# Side-chain substitutions in a minibinder against a Streptomyces secreted protein

A tryptophan on one strand was the most distinctive residue of the binding site on the target, a Streptomyces secreted protein or lipoprotein, possibly represented here by a single domain. Helices and a proline-rich, charged loop also lined the site. All structures and effects reported here came from computational prediction, and none was measured.

Target sequence: MDPTERAKTDAIGVYNAYWQQMQLAYAKASTDGTDIRKYAVSPVLNGVEDEMKNLRSAHRIVVGQVGVGNPTVTSIALNQKVPSASISSCLDIGHWDMVDQATKKKVALPPERRTKYVTLATVERWPDGWKVIKDDPQDRPC

Starting 64-residue minibinder: MKSFEELKKIFEEVLKEMGKSNYSEEKLKKFVEFYEKNGPDADPETYAQIFNSPFFVALSKEDR

Folding the sequences together gives this model.
Amino acid sequence: MDPTERAKTDAIGVYNAYWQQMQLAYAKASTDGTDIRKYAVSPVLNGVEDEMKNLRSAHRIVVGQVGVGNPTVTSIALNQKVPSASISSCLDIGHWDMVDQATKKKVALPPERRTKYVTLATVERWPDGWKVIKDDPQDRPC
Amino acid sequence: MKSFEELKKIFEEVLKEMGKSNYSEEKLKKFVEFYEKNGPDADPETYAQIFNSPFFVALSKEDR
Repeated sequence: MDPTERAKTDAIGVYNAYWQQMQLAYAKASTDGTDIRKYAVSPVLNGVEDEMKNLRSAHRIVVGQVGVGNPTVTSIALNQKVPSASISSCLDIGHWDMVDQATKKKVALPPERRTKYVTLATVERWPDGWKVIKDDPQDRPC
Repeated sequence: MKSFEELKKIFEEVLKEMGKSNYSEEKLKKFVEFYEKNGPDADPETYAQIFNSPFFVALSKEDR
């Protein structure tokens, strides 16, 4: 496998791992005890921490599965000081349900909520591996 | 419970602080109505923050 294709494969692998850690964090409204810091750095990590704080304040968790559909490297720049890539995917949160943390009863979700949409991620290659730095939901269905 | 107009103002202020302006007036009204029916177990500011976070976007101009 040539170096560029290996880099794309590694970047997609990190993006998938990031979403696995996101599911774990949301299921307990905390990044404590997850590996999310292995796969993500600020600014995206700061945003996740803020979301966990808001969920804890409301006594909510989010459980179920997130579908990361067909993650594809849409651009990659390896010949720069910090190598980077862009990843497009079809994110499906239709089976990701918010529940009361104590009772586990489902919380009614706003009916205007989008459940399946394009997201554009930015990843950077740091000395200890690729890191998600941004994951930007688009106002675009898929 | 706060009035519809008071809730709408709170939600607008939260959205402004989050830098979000890409939503229609109609969707904002539906979001306020939904909170009134289903959500008053959380303060309105926290509720607005949760449902306008990157992955739980309730307010957008695009049809779903």

Each step made one or more substitutions in the template, meaning the best binder up to that point. The starting design was the first template.

## Helix 3 and the loop that follows it

With Gln49His, in binder helix 3, binding was expected to stay about level with the template. Glutamine had rested against target Asn54, whereas histidine only grazed it. That contact apparently contributed little, and Gln49 was kept.

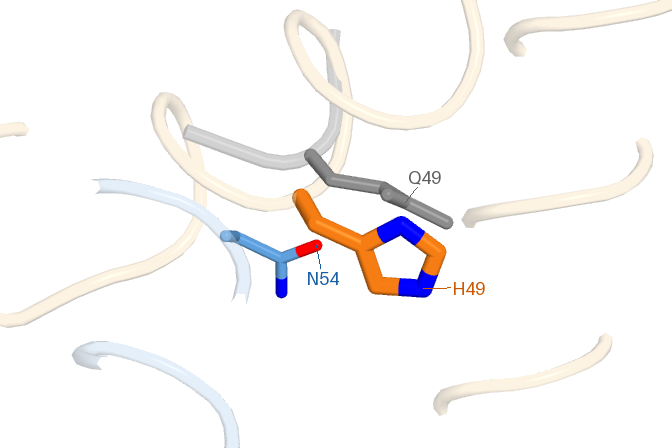
Gln49His beside target Asn54, with the old side chain in gray, the new one in orange and target residues in blue. In every panel, a dashed line is a polar contact in that particular model; the text counts only contacts that most of the models share.

Predicted affinity for Ser53Arg, in the loop just after helix 3, fell sharply. Serine had sat against target Glu51, and the variant could not be placed on the target with confidence. Although arginine complements glutamate in charge, it was probably too long for this spot. The substitution was discarded.

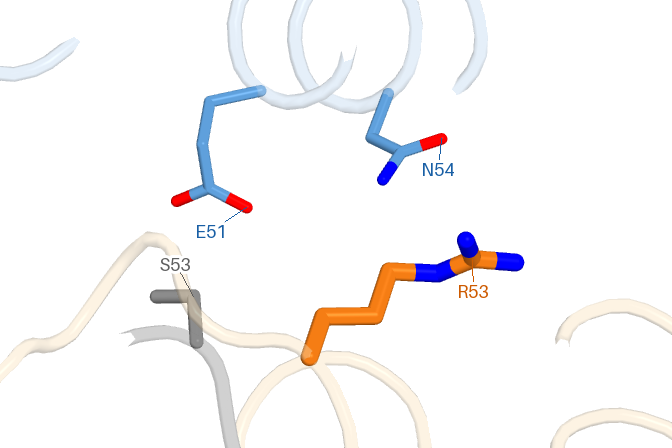
Ser53Arg with target Glu51 and Asn54.

The next step combined Gln49Lys, Pro54Asp and Ala58Val, and the variant was predicted to bind more strongly than the template. Lys49 kept the contact with target Asn54. Binder Pro54 and Ala58, both in the loop, had only brushed the target. Asp54 now made a backbone hydrogen bond to target Glu51, despite their like charges. Val58 formed a backbone-to-backbone hydrogen bond with target Arg114 and lay against Tyr117 and Pro137, whose rings suit a small hydrophobic group.

The pose also shifted, so that binder Ser53 hydrogen-bonded to target Glu51 and binder Phe55 reached target Val44. No single substitution could be credited, and all three entered the template.

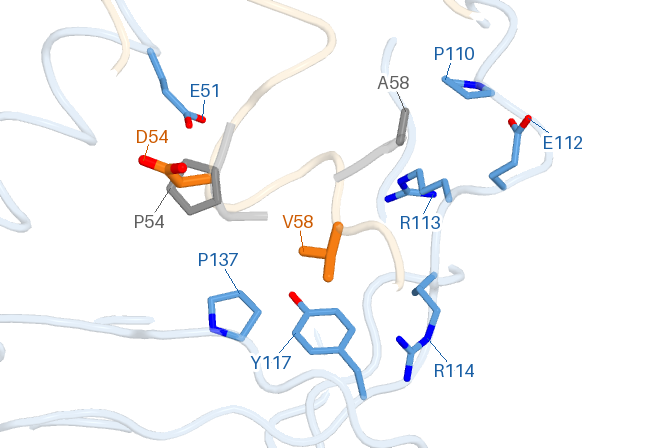
Pro54Asp and Ala58Val with target Glu51, Arg114, Tyr117 and Pro137.

With Ile50Met, in helix 3, the modelled binder held the target far less avidly. Isoleucine had fitted against target Asn54, Ala58 and Met98. Methionine kept Ala58 and Met98, left Asn54 and reached Leu55 and Arg60. The contacts did not explain so large a loss, although a compact, branched side chain may have filled the space better than a flexible one. Ile50 stayed.

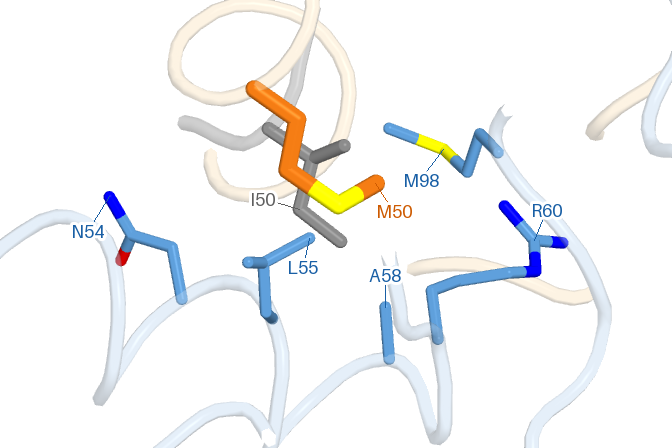
Ile50Met among target Asn54, Leu55, Ala58, Arg60 and Met98.

The Val58Glu variant was expected to bind far less avidly than the template. Valine had covered target Tyr117 and Pro137 while its backbone paired with Arg114, but glutamate yielded no reliable binding pose. Pressing a carboxylate against those rings would probably cost it its surrounding water with little in return. Val58 was retained.

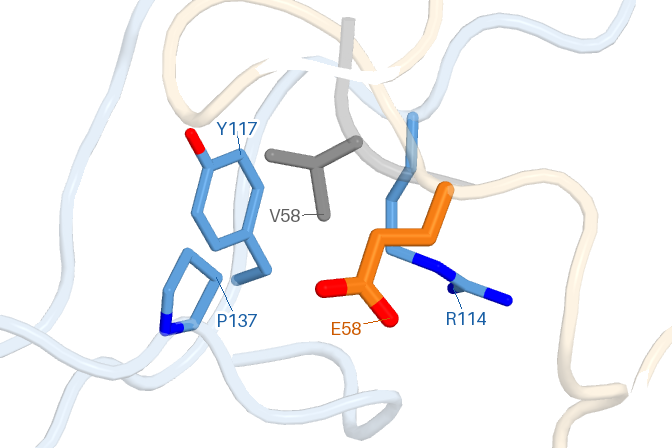
Val58Glu with target Arg114, Tyr117 and Pro137.

## Residues around the target's proline-rich loop

When Phe34Met, Val57Trp and Asp63Tyr were introduced together, binding was expected to decrease. Phe34, in binder helix 2, had spanned target Ala108, Leu109 and Pro110, whereas methionine met Pro110 and Glu112. In the binder's loop, Val57 had grazed target Arg113, and tryptophan lay against Leu109 instead. Tyr63 touched target Glu112, as aspartate had.

The pose moved, breaking the salt bridge from binder Asp41 to target Arg60 and drawing binder Phe51 away from target Leu109. The step could not apportion the loss, and none of its substitutions was kept.

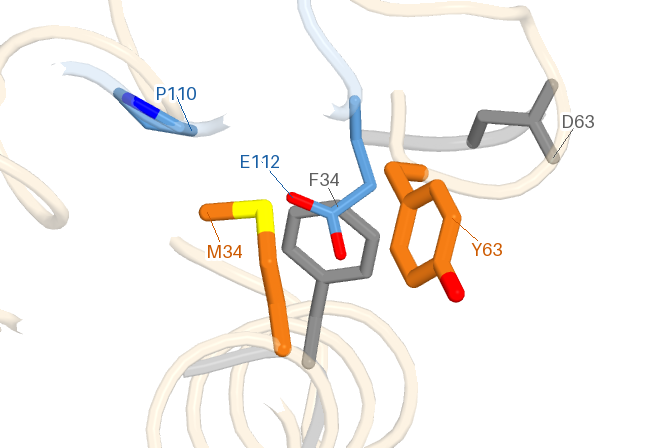
Phe34Met and Asp63Tyr with target Pro110 and Glu112, with the old binder laid onto the new pose.

Predicted affinity for Asp63Tyr alone went down. Near the binder's C terminus, the residue exchanged its contact with target Glu112 for one with Arg114. Elsewhere, binder Ile50 lost target Ala58 and binder Phe55 lost target Val44, although other contacts formed. The bulky ring may have disturbed how the loop sat, and it may also have contributed to the preceding result. Asp63 remained.

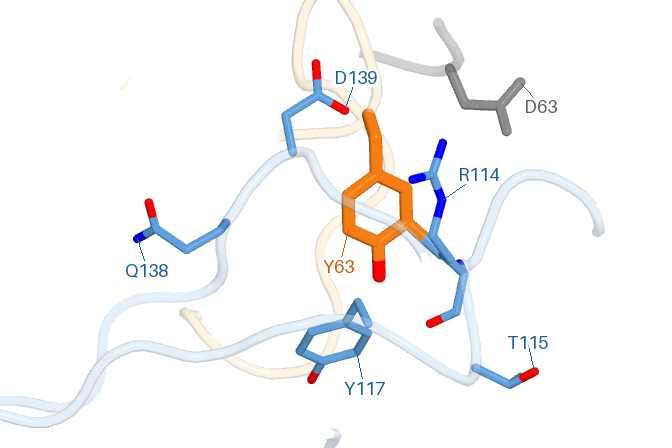
Asp63Tyr near target Arg114, Tyr117 and Asp139, with the old binder laid onto the new pose.

A variant carrying Ile50Val, Phe51Lys and Val58Met was predicted to bind much less strongly than the template. Binder Ile50 had contacted target Asn54, Ala58 and Met98, binder Phe51 had covered target Val107, Leu109 and Pro110, and binder Val58 had met target Tyr117 and Pro137. The variant had no dependable pose. Placing a charged lysine on a nonpolar patch was a plausible cause, but it was not isolated from the other changes. The template was unchanged.

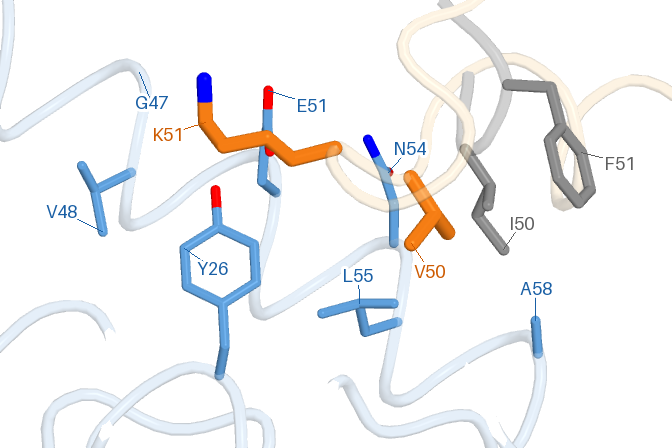
Phe51Lys and Ile50Val near target Glu51, Asn54, Leu55 and Ala58, with the variant laid onto the earlier design's pose.

With Leu59Arg, in the binder's C-terminal loop, the model suggested more avid binding. Leucine had simply leaned on target Glu112. Arginine kept that contact and added a salt bridge, a natural match for an acidic partner. Binder Val57 also settled against target Pro110 and Arg113, while the bridge from binder Asp41 to target Arg60 was lost. Arg59 joined the template.

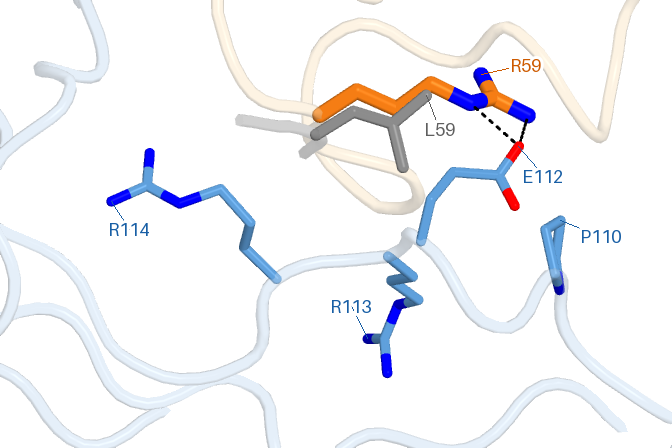
Leu59Arg with target Pro110, Glu112, Arg113 and Arg114.

## Contacts near target Arg60 and Glu112

The binder with Ala42Val, in the loop between helices 2 and 3, was expected to bind more avidly than the template. Alanine had made no consistent contact in that template, whereas valine reached target Ala58. Binder Asp41 regained its salt bridge to target Arg60, binder Ile50 met target Leu55, and binder Thr46 moved from target Ser57 and Ala58 to Asn54. A little extra nonpolar bulk seemed to seat this edge better, and Val42 was carried forward.

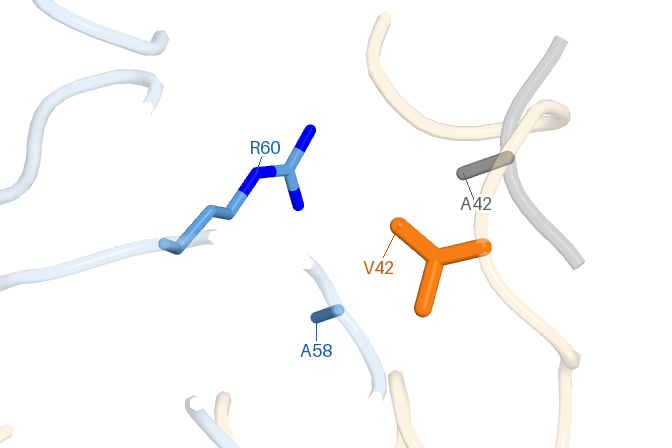
Ala42Val with target Ala58 and Arg60.

With Arg59Ala, binding was expected to decrease relative to the template. Alanine lost the salt bridge to target Glu112 and only skimmed Glu112 and Arg114. The backbone hydrogen bond from binder Lys61 to target Asp139 also disappeared. Arginine had now outperformed both leucine and alanine, which suggested that its charge and reach mattered, and it was kept.

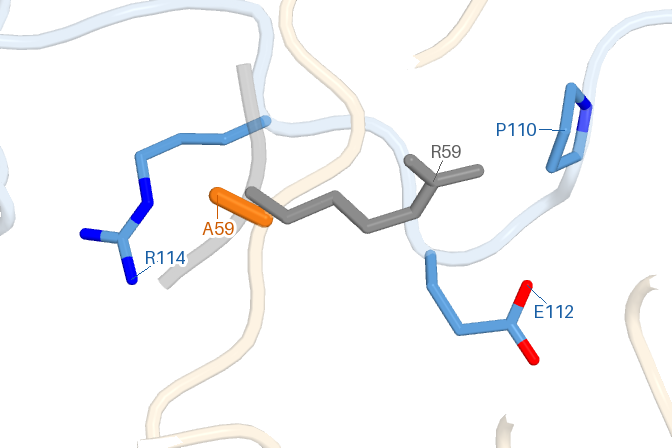
Arg59Ala with target Pro110, Glu112 and Arg114.

Predicted affinity for Asp41Tyr, beside binder Val42, dropped. Aspartate had formed a salt bridge with target Arg60, which tyrosine scarcely reached. The neutral ring apparently offered nothing to replace the charge pair, so Asp41 stayed.

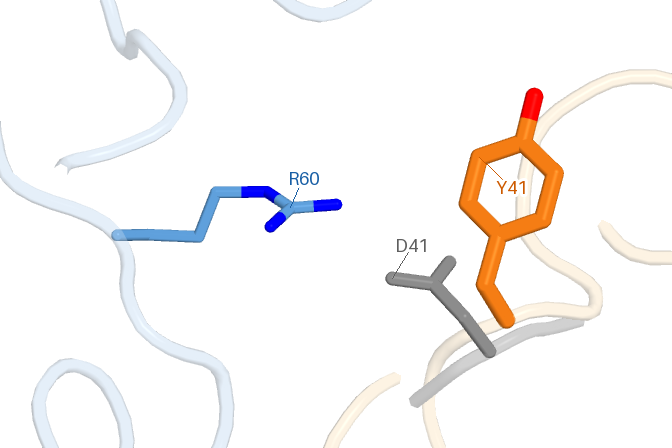
Asp41Tyr beside target Arg60.

## The target's helical face and the binder's tail

The Ser53Gln variant was predicted to bind much less strongly than the template. Glutamine touched target Glu51 but lost serine's hydrogen bond to it. The pose shifted, pulling binder Phe55 off target Met22 and Val44, and binder Asp54 off target Pro137. Together with the arginine result, this suggested that the position had little room for a long side chain. Ser53 was retained.

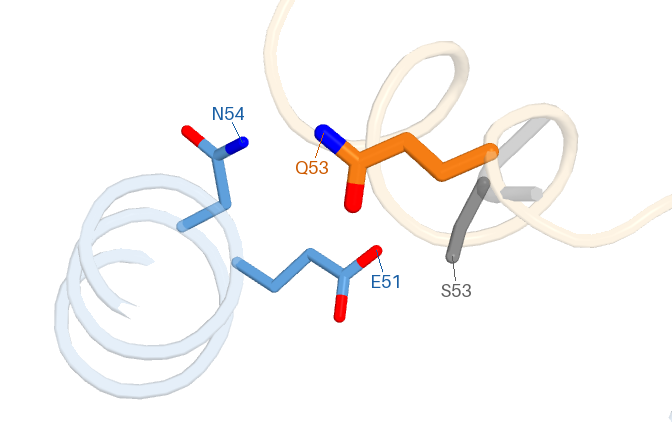
Ser53Gln with target Glu51 and Asn54.

With Lys49Phe, the modelled binder held the target far less avidly. Lysine had rested against target Asn54, while phenylalanine extended to Glu51, Leu55 and Met98 as well. The binder shifted, and its Phe34 and Asn38 left target Ala108. Binder Asp43 replaced Asp41 as the salt-bridge partner of target Arg60. The ring probably gained its contacts by displacing the rest of the interface, and it was rejected.

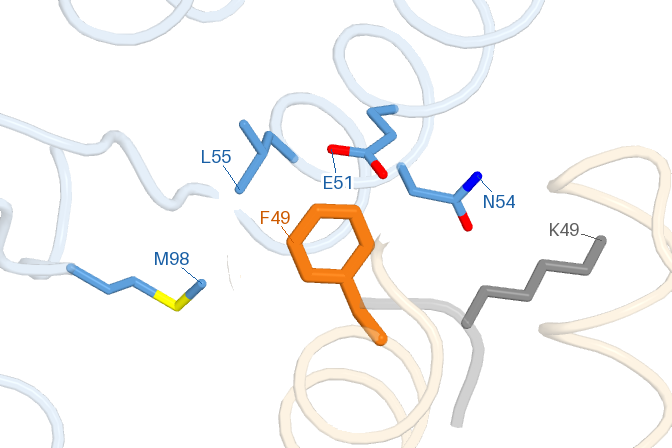
Lys49Phe among target Glu51, Asn54, Leu55 and Met98.

The binder with Lys61Glu, in the tail, was expected to bind about as avidly as the template. The backbone hydrogen bond to target Asp139 survived, even with a like charge now nearby. A backbone contact can be largely indifferent to the side chain, which probably explained the tolerance. Lys61 was left in place.

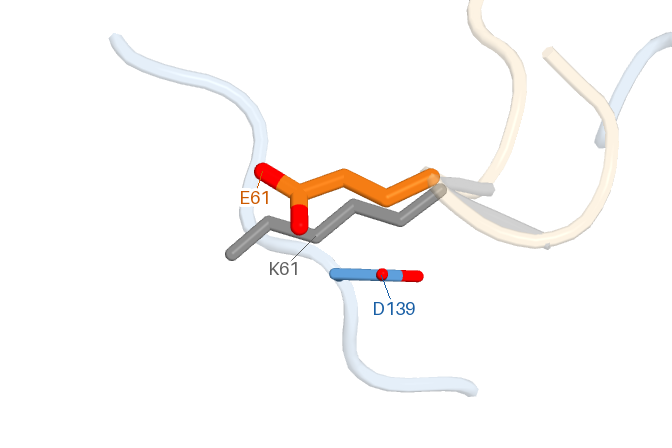
Lys61Glu beside target Asp139.

When Glu36Lys, Thr46Lys and Arg59Leu were combined, binding was expected to decrease steeply. Position 36, in helix 2, made no lasting contact before or after. In helix 3, Thr46 had touched target Asn54, and lysine touched Ser57 instead. Leu59 lost arginine's salt bridge and had no stable contact with the target. The backbone hydrogen bonds from binder Phe56 and Val58 to target Arg113 and Arg114 also vanished. Earlier steps implicated the loss of Arg59, but its share was not established here. The variant was set aside.

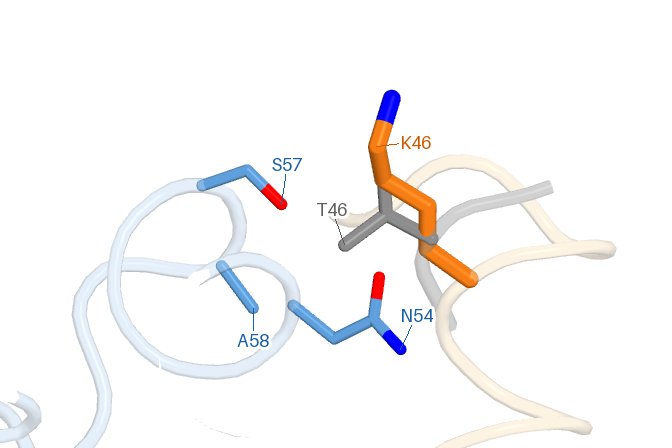
Thr46Lys with target Asn54, Ser57 and Ala58.

Predicted affinity for Lys61Asn stayed about the same. Asparagine preserved the backbone hydrogen bond to target Asp139 and added another hydrogen bond and close contact with it. These brought no clear benefit, perhaps because water competes for polar groups at the rim of an interface. The template kept Lys61.

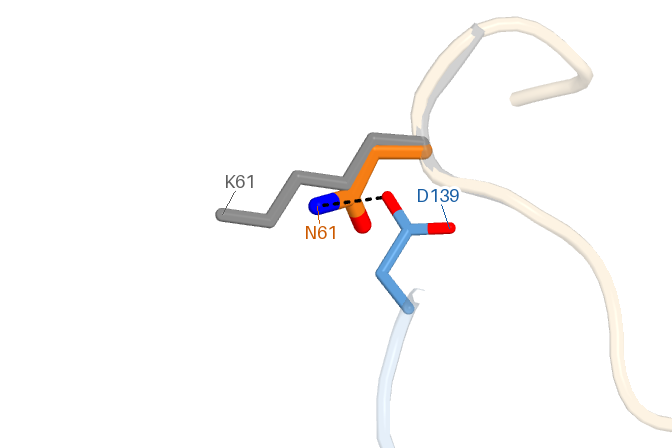
Lys61Asn beside target Asp139.

## The interface as a whole

The best design carried Ala42Val, Gln49Lys, Pro54Asp, Ala58Val and Leu59Arg. It was predicted to bind far more strongly than the starting design, through a confidently modelled interface.

Final sequence: MKSFEELKKIFEEVLKEMGKSNYSEEKLKKFVEFYEKNGPDVDPETYAKIFNSDFFVVRSKEDR

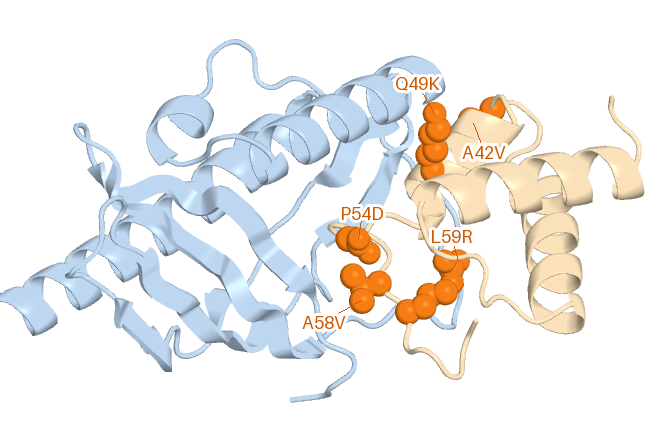
The final complex, with the target in pale blue, the binder in pale orange and side chains that differ from the start as orange spheres.

The predictions favored a hydrophobic center. Binder Phe56 lay against target Val62, Trp96, Met98 and Leu109, binder Phe55 against the target's helical face, and binder Phe34 and Phe51 over target Leu109 and Pro110. None of these rings was substituted alone, so their importance was inferred mainly from the structures. Branched nonpolar side chains suited the surrounding positions: Ile50 against target Leu55 and Met98, Val42 against target Ala58, and Val58 against target Tyr117 and Pro137.

Among polar contacts, the predictions favored a small serine at binder position 53 facing target Glu51, an aspartate at 41 for target Arg60, and an arginine at 59 for target Glu112. Backbone hydrogen bonds tied the binder's loop to target Arg113, Arg114 and Asp139, and position 61 accepted basic, acidic and neutral polar side chains. The predictions disfavored long side chains at 53, glutamate at 58, methionine at 50, phenylalanine at 49, and tyrosine at 41 or 63.